The target is a methionine aminopeptidase from Pseudomonas, and the chain used here may represent just one domain of it. The site is a patch of beta strands and adjoining loops, offering valine, threonine and proline side chains along with a stretch of backbone available for hydrogen bonding. All the structures and binding outcomes described here are computed, and none comes from an experiment.

Target sequence: MTGDKKVCSPEALSELPAPVETAMTVDFGVVVDGYLFNAARVGNVYTASLYFDHAQTIANGSTVVTPPCEEVFCVKGFKLVRSLNGADHYVIVTEYGVA

Starting design, a 78-residue minibinder: MLTKEEIKEKLKKLIEENKEEFDDFEFKFIGKNAILIVKFSDKTKFKFNLGYIVDFTDKNVKEIFELILIYYKIKKKQ

Structure prediction before any mutation:
């Protein structure tokens, strides 16, 4: 008895957006709680595709809305933000409407 | 700062006030994470993880609503 041999996809290892892979090589000086891809912002909240949730409770590629955040600094075109309660840091990897 | 129920009701109200844009709305909790599922009138469906939905103001609720619409418009162009 042989079952279906096509169970796992090797594409799972290569499904990361290239900009997220690049951002992961950068040292921001803090523990990064997640990488935000294709982010949109209104006021101090973002919606984006989340990658590498540090808490490991939210799957890669999930669409999230952040708590209210403040900008901390930019490194190599990546923006580090911090939740206003200080609990979380996110890297804005790409943002709509930003060059 | 708004309570979780206040945020839920304000988002629900905003969505209901804009029924021409939205077909359906569901707000639920999975663990401590608030999950908003929105179906637009063109059948496009998004699931947003709002996290613990703490520290949001009335202004932030309006910003979240605006983000949902902006994100829909961005994705519609793709």
């Amino acid at each position: 008895m042989t079952g279906d041999k096509k169970v796992c996809s090797p594409e799972a290892l290569s499904e990361l957006p290239a900009p997220v892979e690049t951002a992961m090589t950068v040292d921001f000086g803090v523990v990064v709680d997640g990488y935000l891809f294709n982010a949109a912002r209104v006021g101090n909240v973002y919606t984006a595709s989340l990658y590498f949730d540090h808490a490991q409770t939210i799957a890669n590629g999930s669409t999230v809305v952040t708590p209210p955040c403040e900008e901390v600094f930019c490194v190599k075109g990546f923006k580090l933000v911090r939740s206003l309660n200080g609990a979380d840091h996110y890297v804005i990897v790409t943002e709509y409407g930003v060059a | 700062m708004l309570t979780k129920e206040e945020i839920k009701e304000k988002l629900k109200k905003l969505i209901e006030e804009n029924k021409e844009e939205f077909d359906d709305f569901e707000f639920k909790f999975i663990g401590k994470n608030a999950i908003l599922i929105v179906k637009f009138s063109d059948k496009t469906k998004f699931k947003f993880n709002l996290g613990y939905i703490v520290d949001f103001t009335d202004k932030n609720v309006k910003e979240i609503f605006e983000l949902i619409l902006i994100y829909y418009k961005i994705k519609k162009k793709q």

The binder initially meets the site in two main ways. Its third strand runs alongside target Thr63 to Val65, with binder Asn49 making backbone hydrogen bonds to both. Its second helix lies across target Ala40 to Thr47, with binder Leu67 in the middle, and continues toward target Tyr96. In the loop between strand and helix, binder Phe56 rests on target Val45, Pro67 and Pro68, while binder Asp55 hydrogen bonds to target Asn85.

The first step mutates binder Asp58 to Ser, and the complex is predicted to become more stable. This residue belongs to the second helix and makes no consistent contact with the target in either form, so the contacts do not explain the gain. Removing a negative charge might help indirectly, or serine might suit the start of the helix. The Ser58 design becomes the current lead.

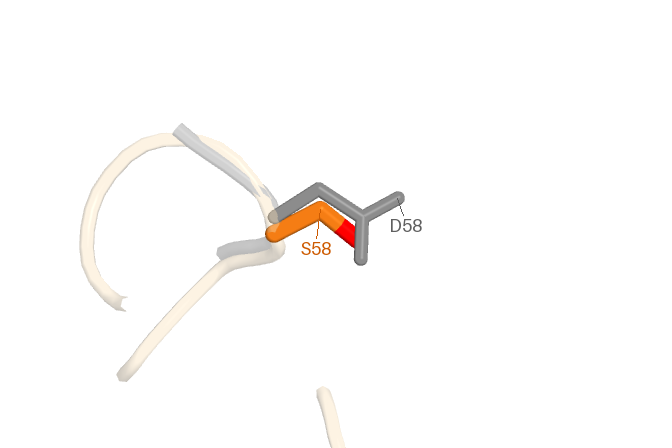
Binder Asp58 to Ser, with the old side chain in gray and the new one in orange; target residues, blue in these close-ups, are too distant to appear here. Here and below, any dashes link polar atoms that lie close in one sampled model; some don't hold up in repeat predictions, and the text doesn't count them.

Following mutation of binder Leu50 to Ile, predicted binding is greatly reduced. Leu50 sits in the third strand and packs against target Val65, whereas the isoleucine variant cannot be placed on the target with confidence. The two side chains are isomers, so the difference presumably lies in shape: isoleucine branches right beside the backbone and may not fit the space that leucine fills. Leu50 stays.

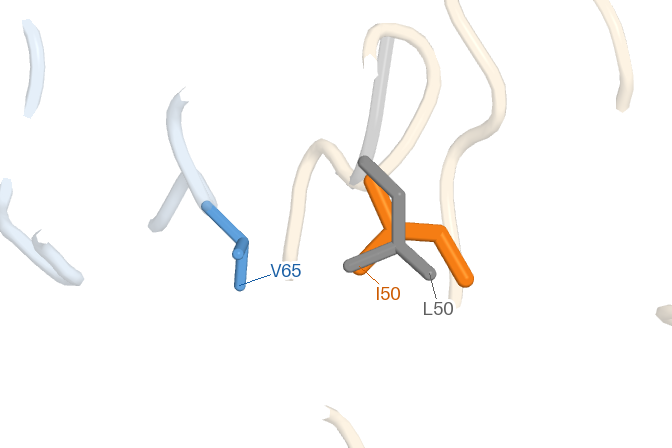
Binder Leu50 to Ile, beside target Val65.

Binder Phe56 to Leu, compared with the current lead, gives much looser binding in the model. From its loop, the phenylalanine lies against target Pro67 and Pro68, and with leucine there is no reliable binding arrangement. Proline rings stack well on aromatic faces, and I suspect that leucine, although hydrophobic, cannot replace that broad, flat surface. The mutation is dropped.

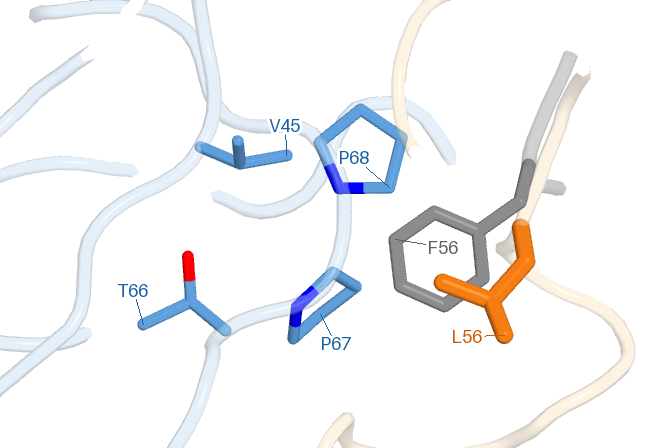
Binder Phe56 to Leu, overlaid on the earlier design's pose, with target Val45, Thr66, Pro67 and Pro68.

If the binder acquires Glu20 to Asp, the complex is expected to be about as stable as before. Neither residue makes lasting contact with the target from this loop. The mutation keeps the charge and shortens the side chain by one methylene, which plausibly matters little away from the interface. The current lead keeps Glu20.

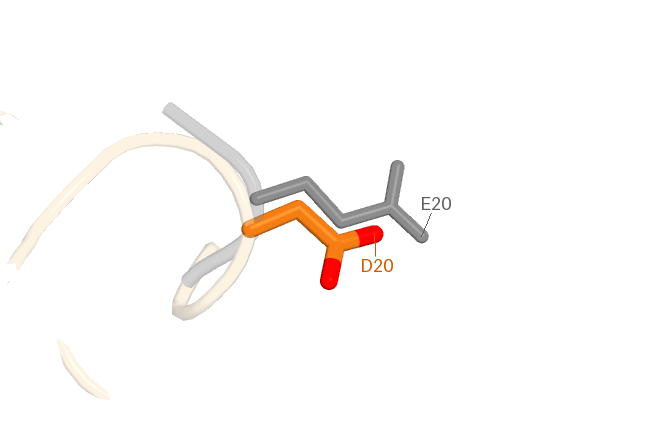
Binder Glu20 to Asp, with no target residue near enough to show.

After binder Lys47 to Arg, predicted binding is reduced. Lys47, in the third strand, only grazes target Thr63, and arginine does the same. The positive charge is preserved, so the bulkier guanidinium group may be less easily accommodated, but the contacts offer no explanation. Lysine is retained.

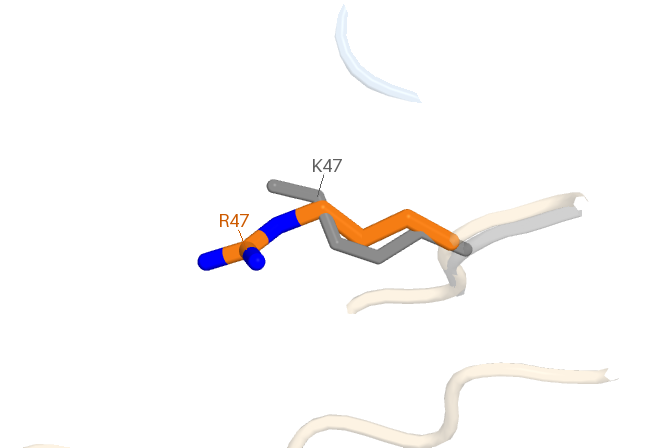
Binder Lys47 to Arg, with no target residue close enough to be drawn.

The next step, binder Ile74 to Val, produces far looser predicted binding than the current lead. Ile74 lies late in the second helix and packs on target Tyr96, and the valine variant has no convincingly modelled complex. Valine is only one carbon smaller, which suggests that the extra reach matters, either for meeting the tyrosine ring or for supporting the helix. Ile74 remains.

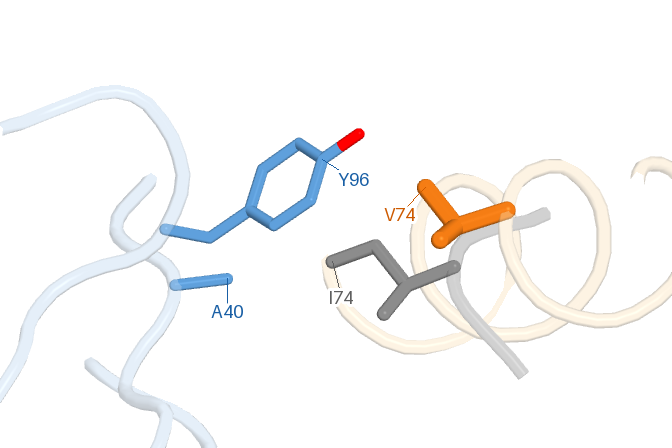
Binder Ile74 to Val, superimposed on the earlier design's pose, with target Ala40 and Tyr96.

With binder Leu67 mutated to Tyr, the complex is predicted to be much less stable. Leu67 projects from the second helix onto target Ala40, Arg41, Val42, Val45, Tyr46 and Thr47. With tyrosine, the binder's position becomes uncertain. A long, rigid ring tipped with a hydroxyl is probably hard to bury against this compact, largely nonpolar surface, and the mutation is not kept.

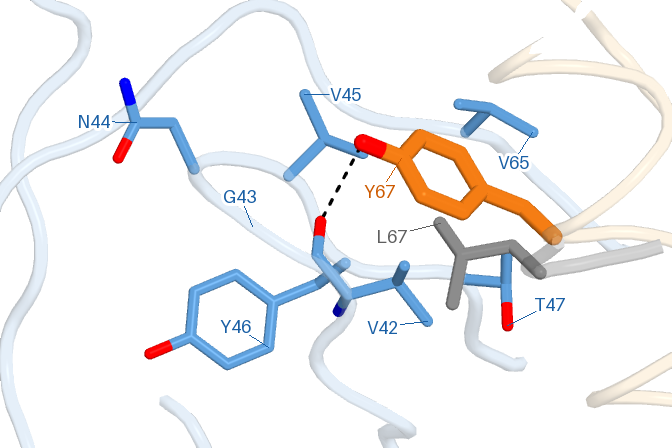
Binder Leu67 to Tyr, with target Val42 through Thr47 and Val65.

Following binder Leu67 to Ala, computed binding is sharply reduced. Again no dependable complex emerges. A lone methyl group is unlikely to span the surface that leucine covers between target Ala40 and Thr47, and would leave a gap in the middle of the interface. With both a larger and a smaller residue faring badly, this position seems to need a close fit, and Leu67 stays.

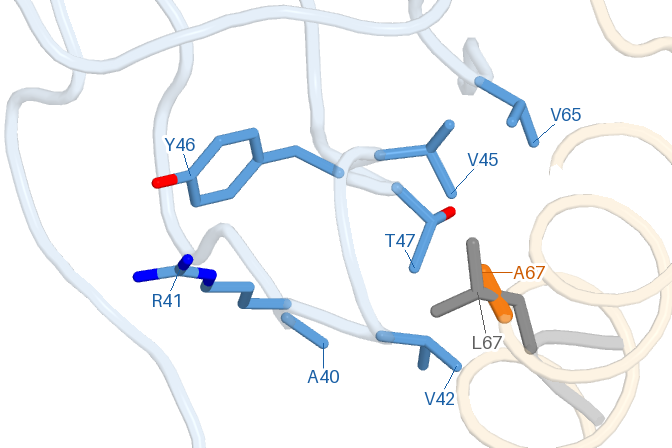
Binder Leu67 to Ala, with target Ala40, Arg41, Val42, Val45, Tyr46, Thr47 and Val65.

Binder Glu63 to Asn, set against the current lead, gives much weaker predicted binding. Glu63 sits one helical turn before Leu67 and lies against target Val42 and Gly43, while the asparagine variant finds no well-defined placement. Asparagine is shorter, uncharged and less favorable in a helix. Any of these differences could contribute, and this mutation cannot separate them. Glutamate is kept.

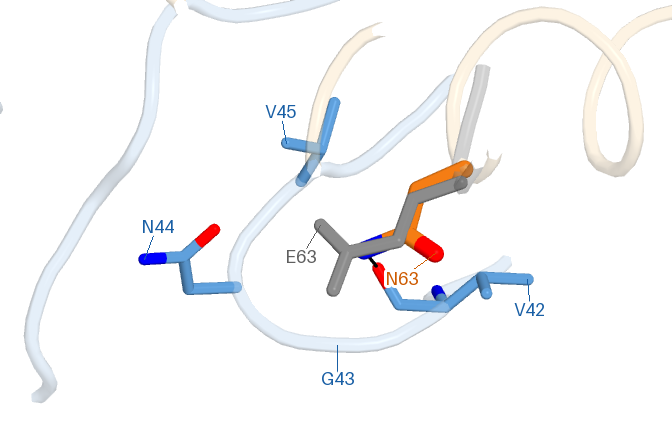
Binder Glu63 to Asn, next to target Val42, Gly43, Asn44 and Val45.

If binder Tyr52 is mutated to Ser, the modelled complex becomes more stable. Neither side chain is in steady contact with the target from the loop after the third strand, but the neighbors shift. Binder Phe56 gains contact with target Thr66, while binder Phe48 loses target Val65 and binder Asn49 loses target Ile58. Removing the large ring may let the loop settle differently, though that mixed exchange does not clearly account for the gain. The design with Ser52 and Ser58 is now the current lead.

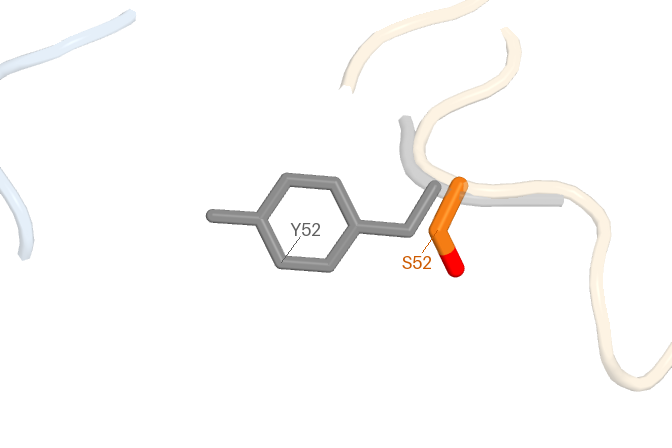
Binder Tyr52 to Ser, with no target residue within drawing distance.

After binder Asn49 to Ile, binding is predicted to weaken. Both residues make the backbone hydrogen bonds to target Thr63 and Val65 and pack on target Val64, and isoleucine also reaches target Ile58. Nearby, binder Phe48 regains target Val65, binder Gly51 forms a backbone hydrogen bond with that same valine, and binder Ser52 meets target Pro67.

These added contacts leave the decline unexplained. Perhaps the polar amide suits this spot beside the target backbone better than a branched hydrocarbon does. Either way, a more extensive interface is not necessarily a better one, and Asn49 stays.

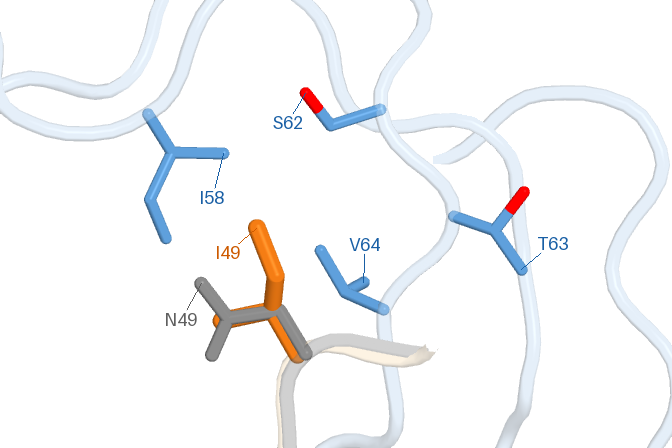
Binder Asn49 to Ile, with target Ile58, Ser62, Thr63 and Val64.

Binder Leu67 to Val yields looser computed binding than the current lead. Valine still packs on target Ala40, Arg41, Val42 and Thr47, but no longer on Val45 or Tyr46, probably because it is too short.

The surrounding interface rearranges too. Binder Asn60 gives up its hydrogen bond to target Asn44 and touches target Pro68, which binder Asp55 leaves. Binder Glu63 bonds to the backbone of target Asn44, and binder Phe48 picks up target Val65. These adjustments apparently do not make up for the lost packing, so leucine is retained.

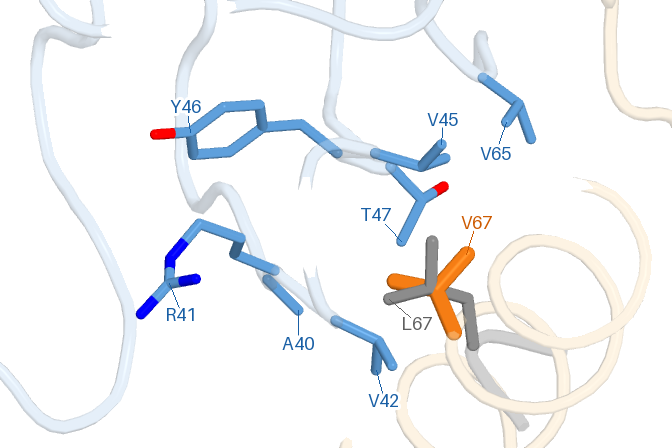
Binder Leu67 to Val, with target Ala40, Arg41, Val42, Val45, Tyr46, Thr47 and Val65.

When the binder takes on Gly51 to Ile, the complex is predicted to be more stable. Gly51, just past the third strand, has no persistent contact with the target. Isoleucine packs against target Ile58, Val64, Pro67 and Tyr90, and makes a backbone hydrogen bond with target Val65. Binder Asn49 also recovers target Ile58 and adds a hydrogen bond to the backbone of target Thr63. Binder Ser52 touches target Pro67, while binder Asp55 loses target Pro68.

My reading is that isoleucine fills a hydrophobic patch that glycine leaves vacant. As a beta-branched residue it also favors an extended backbone, which may help prolong the strand pairing. Ile51 joins the two serines in the current lead.

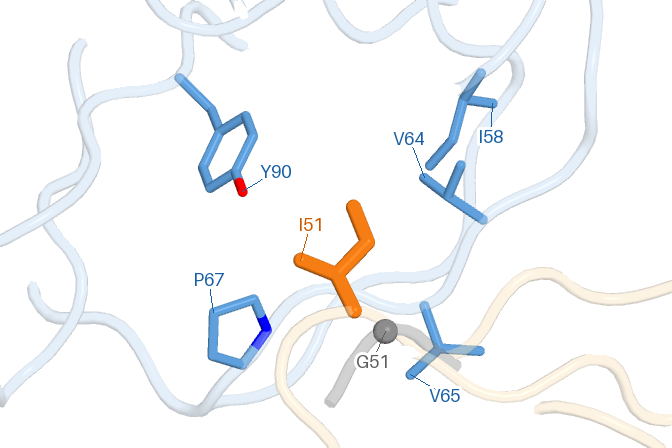
Binder Gly51 to Ile, among target Ile58, Val64, Val65, Pro67 and Tyr90.

Following binder Lys47 to Met, predicted binding is essentially unaltered. Methionine brushes target Thr63 as lightly as lysine does, and binder Ser52 loses its contact with target Pro67. The positive charge therefore seems dispensable, and a hydrophobic replacement appears to find little to pack against. The current lead is unchanged.

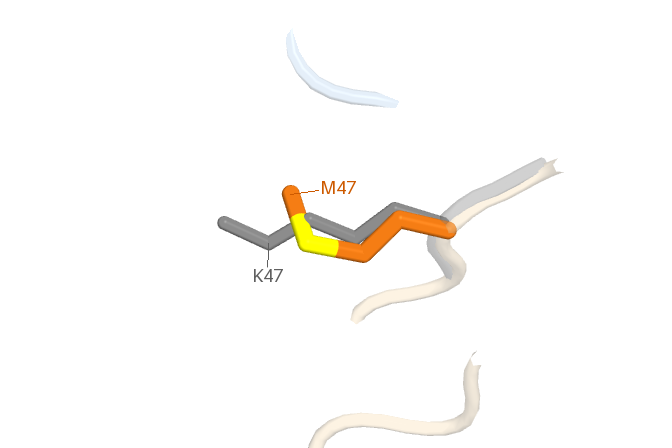
Binder Lys47 to Met, with no target residue near enough to appear.

Binder Lys47 to Gln, compared with the current lead, gives roughly equivalent binding in the model. Glutamine also makes only glancing contact with target Thr63. This peripheral position seems to accept charged, polar or nonpolar side chains of similar size, although arginine was unfavorable in an earlier lead. Lys47 stays.

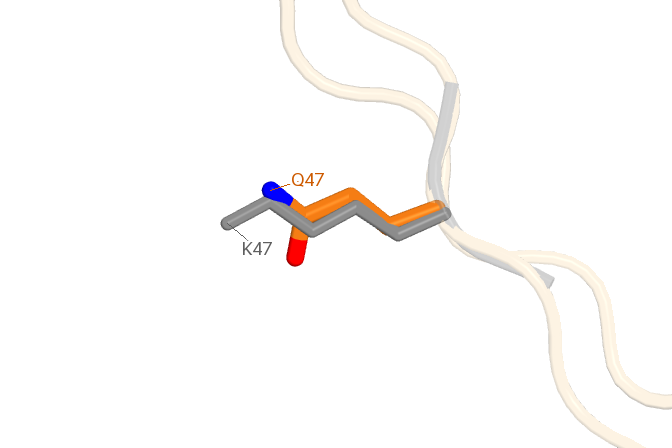
Binder Lys47 to Gln, with no target residue in drawing range.

With binder Leu67 mutated to Phe, the complex is expected to be less stable. The ring keeps contact with target Ala40, Val42 and Thr47 but loses Arg41, Val45 and Tyr46. Binder Ile64 gains target Val45, yet binder Phe56 and Asn60 both lose it, and Asn60 also leaves target Pro68. Being larger, phenylalanine might seem likely to cover more surface, but it apparently sits less snugly and disturbs its neighbors. Leu67 is kept.

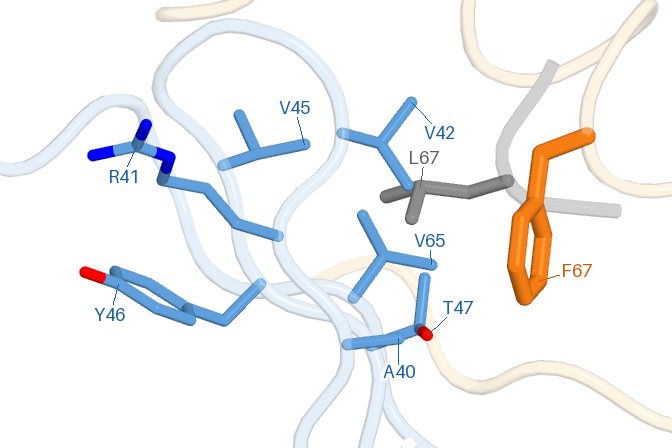
Binder Leu67 to Phe, with target Ala40, Arg41, Val42, Val45, Tyr46, Thr47 and Val65.

The best design overall carries three mutations: Gly51 to Ile, Tyr52 to Ser and Asp58 to Ser. It is predicted to bind far better than the starting design, and its interface is modelled with confidence.

Final design: MLTKEEIKEKLKKLIEENKEEFDDFEFKFIGKNAILIVKFSDKTKFKFNLISIVDFTSKNVKEIFELILIYYKIKKKQ

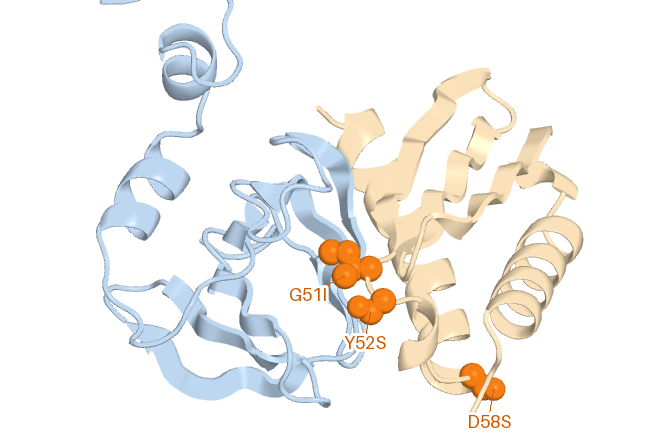
The whole final complex, with the target in pale blue, the binder in pale orange and the side chains that differ from the start as orange spheres.

For this target, the predictions favor a binder strand paired with the backbone of target Thr63 and Val65, flanked by closely fitted hydrophobic side chains. Along that stretch of the binder, they prefer asparagine at 49, leucine at 50 against target Val65, and isoleucine at 51 to fill the patch formed by target Ile58, Val64, Pro67 and Tyr90. In the following loop, binder position 56 does best with an aromatic ring over target Pro67 and Pro68.

On the binder's helix, the predictions favor leucine at 67 on the surface around target Val42 and Val45, with the long glutamate side chain at 63 beside Val42 and isoleucine at 74 reaching target Tyr96. Serine is preferred at binder positions 52 and 58, for reasons that are probably indirect, while positions 20 and 47 offer no gain from the residues tried. The changes they disfavor are shrinking the side chain at binder position 56, 63, 67 or 74, placing an aromatic ring at 67, using isoleucine at 49 or 50, and putting arginine at 47. Even conservative substitutions at the established packing positions are costly in the models, whereas filling the vacant hydrophobic patch beside the paired strand improves predicted binding.